# Tuning an antibody Fv against a Flavobacteriales helix-turn-helix protein

The target was an AraC/XylS-type helix-turn-helix domain-containing protein from Flavobacteriales, possibly represented by just one domain.

Target sequence: MSYNRKNYLARVIEIQNIVLEKKNEDLFLKNIYWEQIEPKYKISQRTFQSYLGINAKKQLKELNTKQNE

The site centered on a short loop, D26, L27 and F28, between helices bearing L20, K23 and N24 on one side and L29, K30, N31 and E35 on the other. Further helical residues, including F48, Q49 and L52, extended the surface.

Starting Fv: VH: QVQLVQSGAEVKETGESLNISCKVSGNSSTNAWVSWVRQMPGNGLEWMGRIKPGDSRINYRPSFQGHVTISADKSTSTAYLQWRSLKASDTAMYYCARGTRFLILPNIYIRPLNIWGQGTMVTVSS VL: EIVMTQSPLTLPVTPGAPASISCRSSQSLFQIGDLNLLDWYLQKPGQSPQLLIYLASYRFSGVPDRFSGSGSGTDFTLKISRVEAEDVGVYYCMQDLWGYDFGQGTRLEIK

The prefixes H: and L: mark the antibody's heavy and light chains, each numbered sequentially, and residues without a prefix belong to the target. All structures and outcomes here were computed, not measured, by predicting each complex and evaluating its interface. Each round was built on the best design so far and compared with it.

## Round 1: H:Y109F + L:G99I

H:Y109, in CDR-H3, hydrogen-bonded to N24 through its backbone, while L:G99, in CDR-L3, only grazed F28. The pair of mutations ranked worse and was dropped. H:F109 kept the backbone bond and L:I99 packed against F28, so the contacts did not explain the decline.

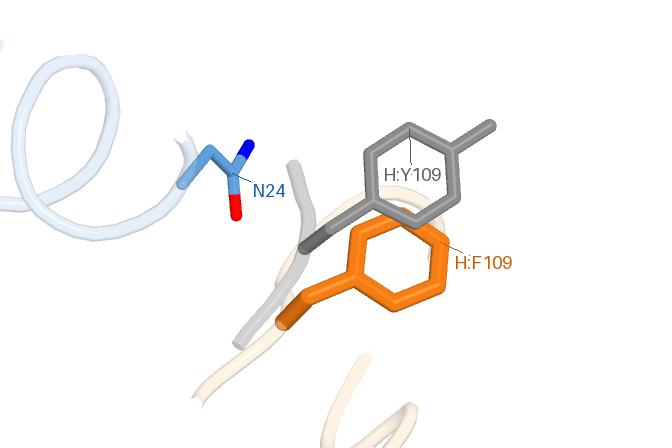
H:Y109F near N24, with the old side chain gray, the new one orange and target residues blue. These views use one predicted model apiece and draw its polar contacts as dashes; the text follows the consensus of the predictions, so the two can differ.

## Round 2: H:Y109L + L:W98Y

H:Y109 again supplied a backbone bond to N24, and L:W98 in CDR-L3 lay against L29, K30, F48 and Q49. This variant was predicted to diminish binding sharply, and no reliable complex emerged. Tyrosine may have been too small to cover the tryptophan's patch, although the leucine could also have been responsible.

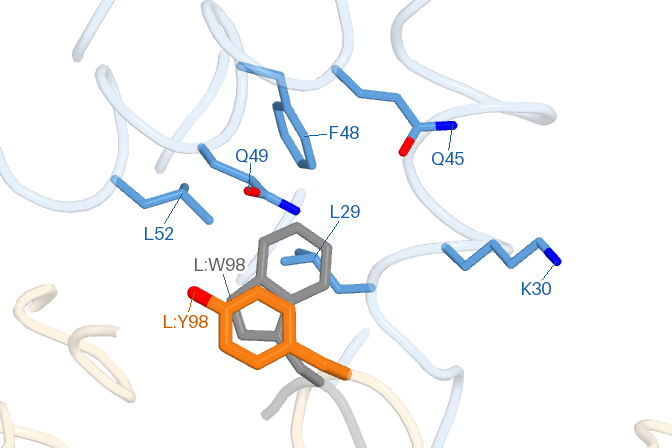
L:W98Y with L29, K30, Q45, F48, Q49 and L52.

## Round 3: H:N59S + H:I108L + H:Y109K

H:N59 in CDR-H2 packed on F28, H:I108 in CDR-H3 met L20 and E21, and H:Y109 bonded to N24. The calculation disfavored the combination. The backbone bond survived, but serine scarcely reached F28 and leucine touched only L20. Thinner packing may have outweighed new light-chain contacts with K23 and L52.

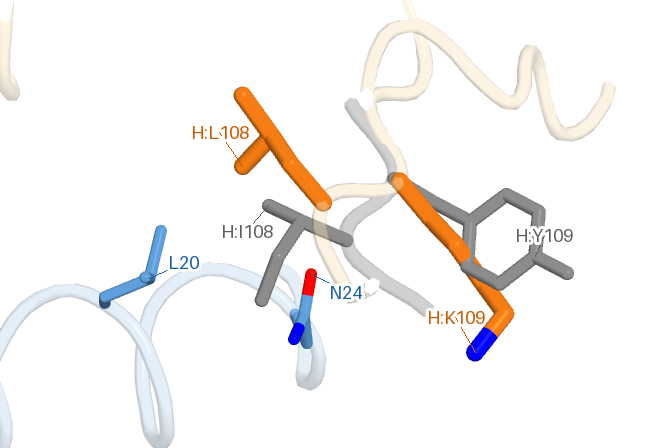
H:I108L + H:Y109K near L20 and N24, with the old binder laid onto the new pose.

## Round 4: L:W98N + L:G99L

These mutations replaced the tryptophan spanning L29, K30, F48 and Q49 and the glycine beside F28. The result ranked far worse, and the antibody could not be placed with confidence. As in round 2, removing the broad indole ring was a plausible cause, but it was not tested alone.

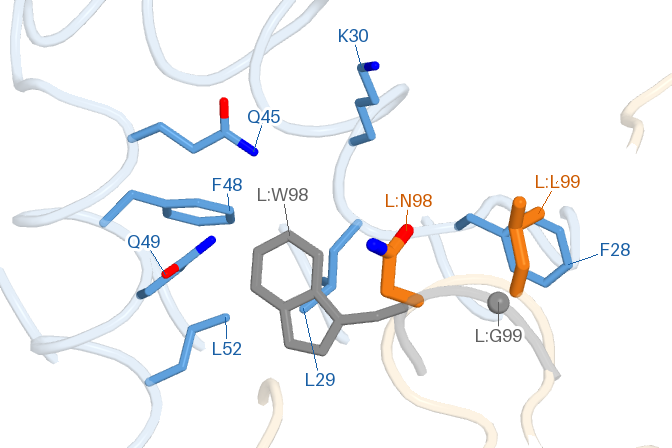
L:W98N + L:G99L laid onto the earlier design's pose, with F28, L29, K30, Q45, F48, Q49 and L52.

## Round 5: H:Y109H + L:L29E + L:G99V

H:Y109 bonded to N24, L:L29 in CDR-L1 had no steady contact, and L:G99 brushed F28. Predicted binding was essentially unchanged, so the starting design stayed. Histidine added hydrogen bonds and packing at N24, valine packed on F28, and glutamate skimmed L52 and G53. L:D96 also formed a salt bridge with K23. A richer set of contacts thus did not guarantee a better rank.

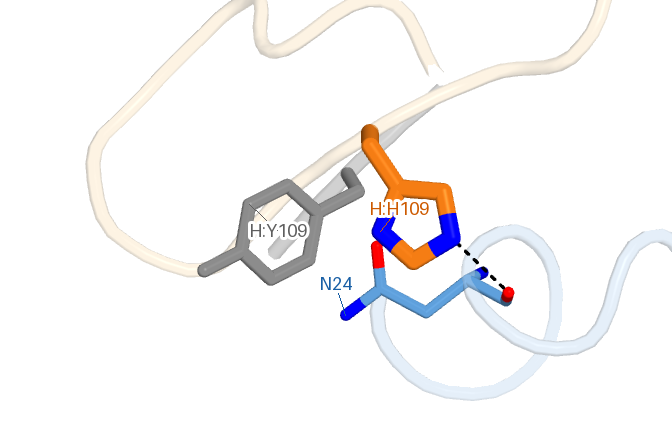
H:Y109H beside N24.

## Round 6: H:R57Y + H:N107D + L:L97I

H:R57 in CDR-H2 formed a salt bridge with E35, and the backbone of H:N107 in CDR-H3 bonded to N24. L:L97 in CDR-L3 packed on L29 and shared a backbone hydrogen bond with it. Together the mutations were expected to reduce affinity greatly. With no dependable pose to inspect, the loss could not be assigned to any one of them.

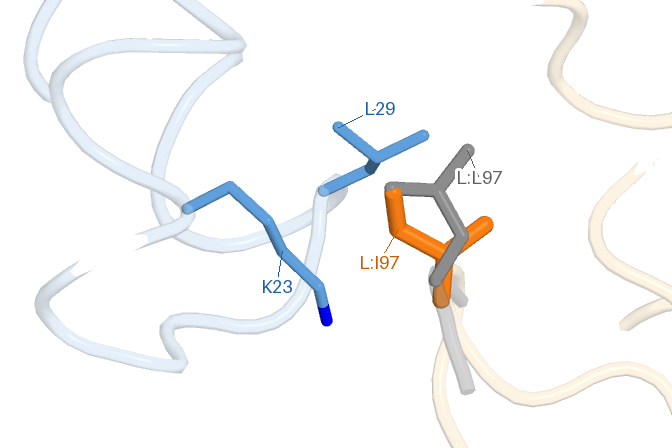
L:L97I with K23 and L29.

## Round 7: H:R57Y

Here the arginine paired with E35 was replaced on its own. The design ranked worse. Tyrosine found no steady partner, which suggested that a useful charge pair had been surrendered with nothing in return.

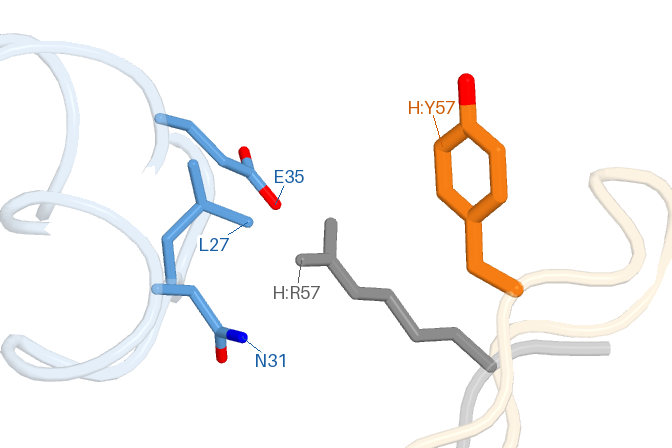
H:R57Y with L27, N31 and E35.

## Round 8: H:R57Y + L:L37Y

The same replacement of the E35 salt bridge was joined by a mutation at L:L37, a CDR-L1 residue with no steady target contact. This pair was predicted to boost binding and became the best design so far. L:Y37 packed on K23, H:Y57 now hydrogen-bonded to E35, and the salt bridge to D26 passed from H:R50 to H:R111.

Since H:R57Y alone had been disfavored, L:L37Y made the difference, either by itself or in cooperation. An aromatic ring suits the long aliphatic stem of a lysine, and this contact may have settled the antibody where H:Y57 could reach E35.

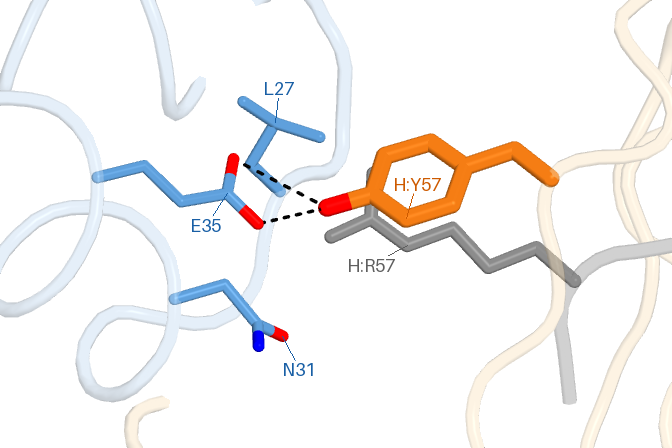
H:R57Y with L27, N31 and E35.

## Round 9: L:Y100Q

L:Y100 in CDR-L3 packed against F28. Glutamine left the ranking about level and was not adopted. It also packed on F28, so an aromatic ring appeared unnecessary for this contact.

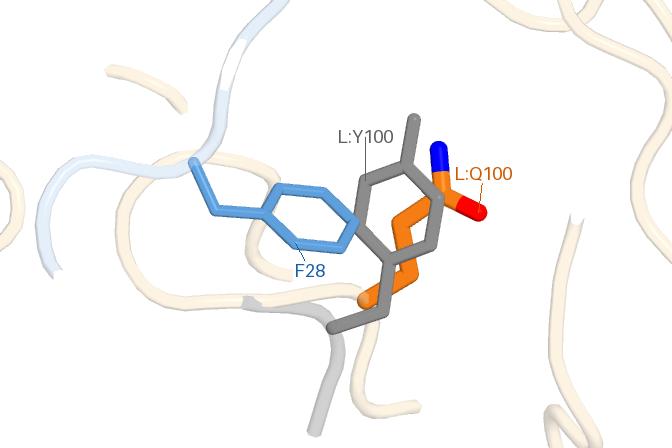
L:Y100Q beside F28.

## Round 10: H:W33F

H:W33 in CDR-H1 rested on D26. The calculation favored phenylalanine, which was carried forward. The smaller ring touched both D26 and L27, H:Y57 gained packing on E35, and the D26 salt bridge returned from H:R111 to H:R50. Phenylalanine probably fitted more closely against the target loop.

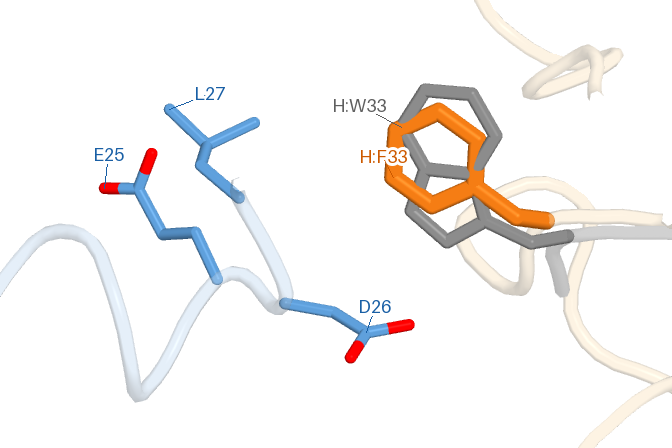
H:W33F with E25, D26 and L27.

## Round 11: H:I58T + H:R111I

H:I58 in CDR-H2 made no steady contact, whereas H:R111 in CDR-H3 packed on D26. The mutations were expected to reduce affinity and were discarded. Neither new residue engaged the target. H:I110 moved against D26, but H:N107 and H:Y109 lost their backbone bonds to N24, suggesting that the arginine had helped position CDR-H3.

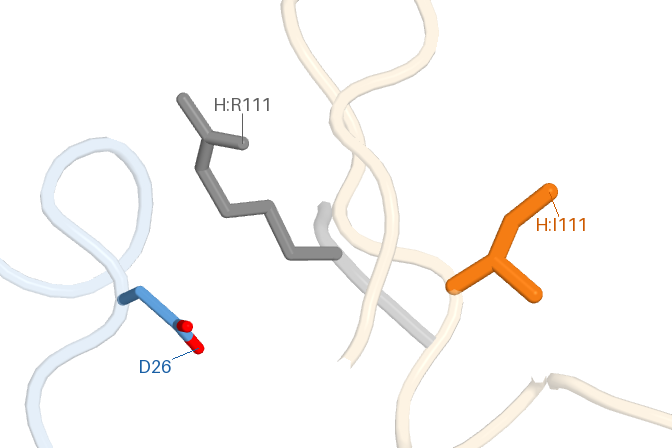
H:R111I near D26.

## Round 12: H:N107F + L:Y37F + L:Y100L

The original residues provided a backbone bond to N24, packing on K23 and packing on F28, respectively. Their replacement ranked worse. H:F107 preserved the backbone bond, but L:F37 left K23 and merely brushed L20, while L:L100 hardly reached F28. Both light-chain positions had lost a polar tip, which may have helped seat them.

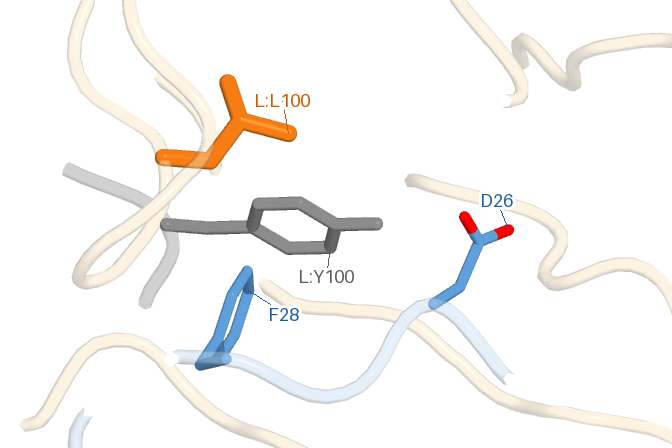
L:Y100L with D26 and F28.

## Round 13: H:Y57E + H:P112R + L:Y100R

H:Y57 packed on L27 and E35 and hydrogen-bonded to the latter. H:P112 in CDR-H3 had no steady contact, and L:Y100 lay on F28. The calculation strongly disfavored this variant. L:R100 still packed on F28, but H:E57 lost E35, H:R112 found no partner, and the bond from H:N59 to N31 disappeared. Repulsion between the glutamates and loss of proline's rigidity were both plausible causes.

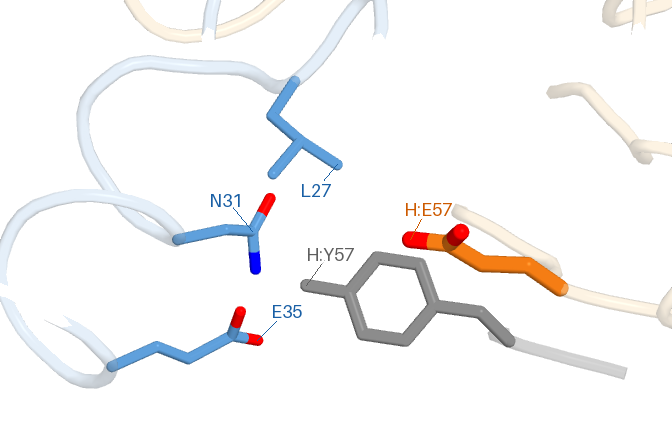
H:Y57E with L27, N31 and E35.

## Round 14: H:F33M + L:Y37D

H:F33 covered D26 and L27, and L:Y37 packed on K23. Expected affinity hardly moved, and the best design so far was retained. Aspartate formed a salt bridge with K23, while H:K52 and H:R111 replaced H:R50 as charge partners of D26. Methionine touched only D26, however, and H:Y57 lost E35, so gains and losses may have canceled.

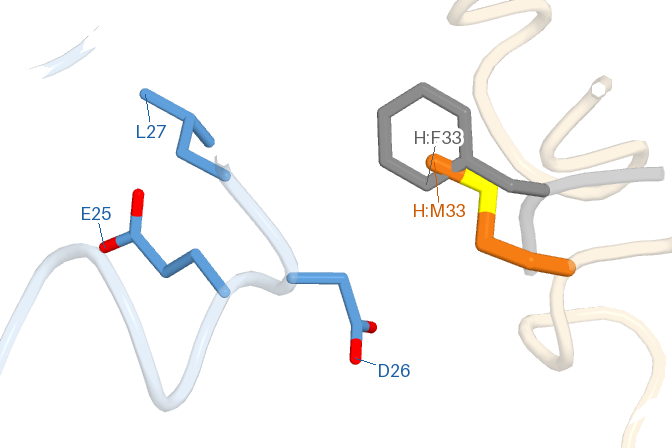
H:F33M with E25, D26 and L27.

## Round 15: H:I110H + L:F30P + L:Y100Q

Neither H:I110 in CDR-H3 nor L:F30 in CDR-L1 held a steady contact, while L:Y100 packed on F28. The combination was predicted to boost binding, and all three mutations were kept. Proline packed on L52, histidine grazed D26, and glutamine maintained the F28 contact. L:I32 traded Q16 for V19, and H:R111 took over the D26 salt bridge from H:R50.

Proline may have shaped CDR-L1 to meet the hydrophobic helical surface. L:Y100Q had been neutral on an earlier design, which pointed toward the other two mutations without separating them.

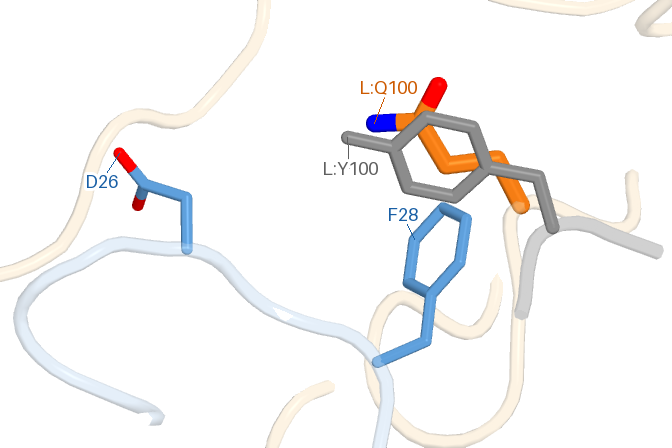
L:Y100Q with D26 and F28.

## Round 16: H:F33W + H:P112G + L:Y37L

Two reversions removed the phenylalanine on D26 and L27 and the tyrosine on K23, while glycine replaced the noncontacting H:P112. This design ranked far worse. Leucine still reached K23, but tryptophan missed L27, L:I32 lost V19 and L52, and H:Y109 stopped packing on N24. That last loss had also accompanied H:P112R, hinting that proline supported CDR-H3, though the reversions probably contributed to the decline too.

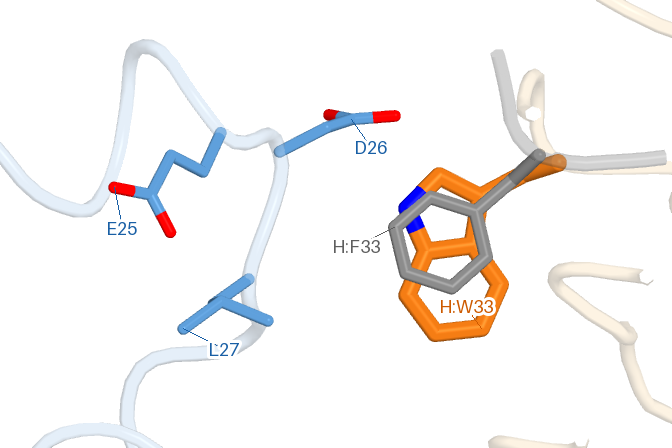
H:F33W with E25, D26 and L27.

## Round 17: H:R50L

H:R50 in CDR-H2 hydrogen-bonded to the backbone of D26 and packed on F28. Leucine was predicted to diminish binding. It kept the F28 contact but could not supply the hydrogen bond, and H:F33 lost L27. New bonds from H:K52 to E25 and from H:Y57 to N31 evidently did not compensate.

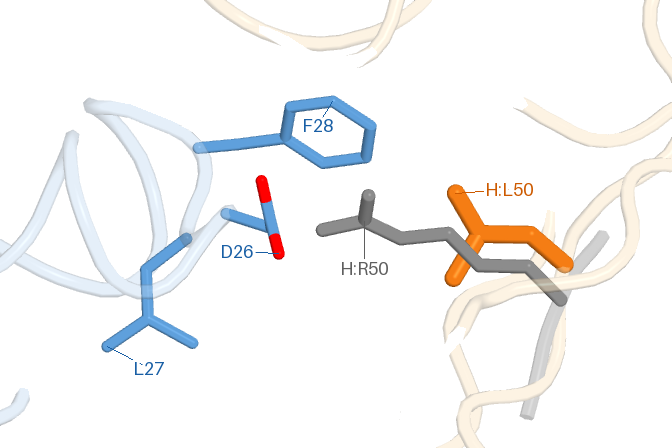
H:R50L with D26, L27 and F28.

## Round 18: L:L97V

L:L97 packed on K23 and L29 and bonded to L29 backbone to backbone. Valine ranked about the same, so leucine stayed. The shorter side chain kept both interactions with L29 but no longer reached K23. A new salt bridge from L:D96 to K23 may have offset this and small packing losses elsewhere.

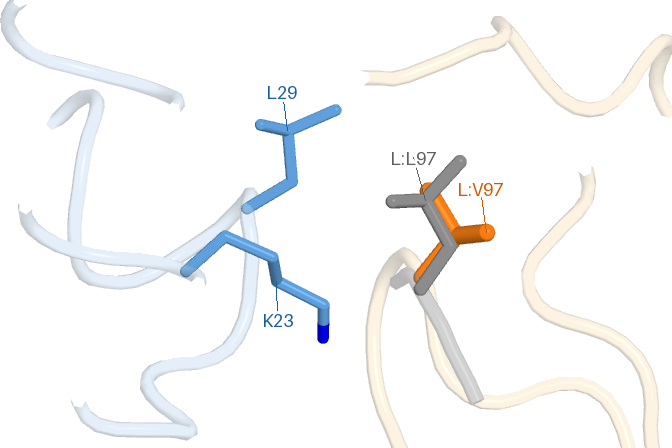
L:L97V with K23 and L29.

## The final design and what the target wants

The best design overall came from round 15 and carried H:W33F + H:R57Y + H:I110H + L:F30P + L:L37Y + L:Y100Q. It ranked far better than the start, with a confidently predicted interface.

Final Fv: VH: QVQLVQSGAEVKETGESLNISCKVSGNSSTNAFVSWVRQMPGNGLEWMGRIKPGDSYINYRPSFQGHVTISADKSTSTAYLQWRSLKASDTAMYYCARGTRFLILPNIYHRPLNIWGQGTMVTVSS VL: EIVMTQSPLTLPVTPGAPASISCRSSQSLPQIGDLNYLDWYLQKPGQSPQLLIYLASYRFSGVPDRFSGSGSGTDFTLKISRVEAEDVGVYYCMQDLWGQDFGQGTRLEIK

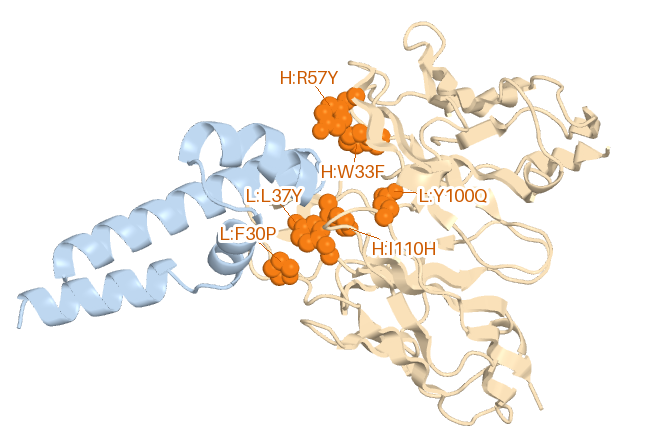
The final complex, with the target pale blue, the binder pale orange and side chains differing from the start as orange spheres.

At the central loop, the predictions favored phenylalanine over tryptophan at H:33, against D26 and L27, and arginines at H:50 and H:111, which took turns pairing with D26. F28 was surrounded by H:W47, H:R50, H:N59 and either tyrosine or glutamine at L:100. E35 suited a hydrogen-bond donor at H:57, with tyrosine favored only alongside L:Y37.

On the helices, the predictions favored tyrosine at L:37 against K23, with aspartate a possible alternative, and hydrophobic packing from L:P30 and L:I32 around V19, L20 and L52. The large ring of L:W98 covered L29, K30, F48 and Q49, while L:97 accepted leucine or valine. The bonds from H:107 and H:109 to N24 used the antibody's backbone, so loop shape probably mattered there.

The calculation argued against aliphatic replacements for the arginines near D26, an acid facing E35, a smaller residue at L:98 and loss of H:P112. Of these, only H:R50L was tested alone, so the others remained cautions drawn from combined mutations.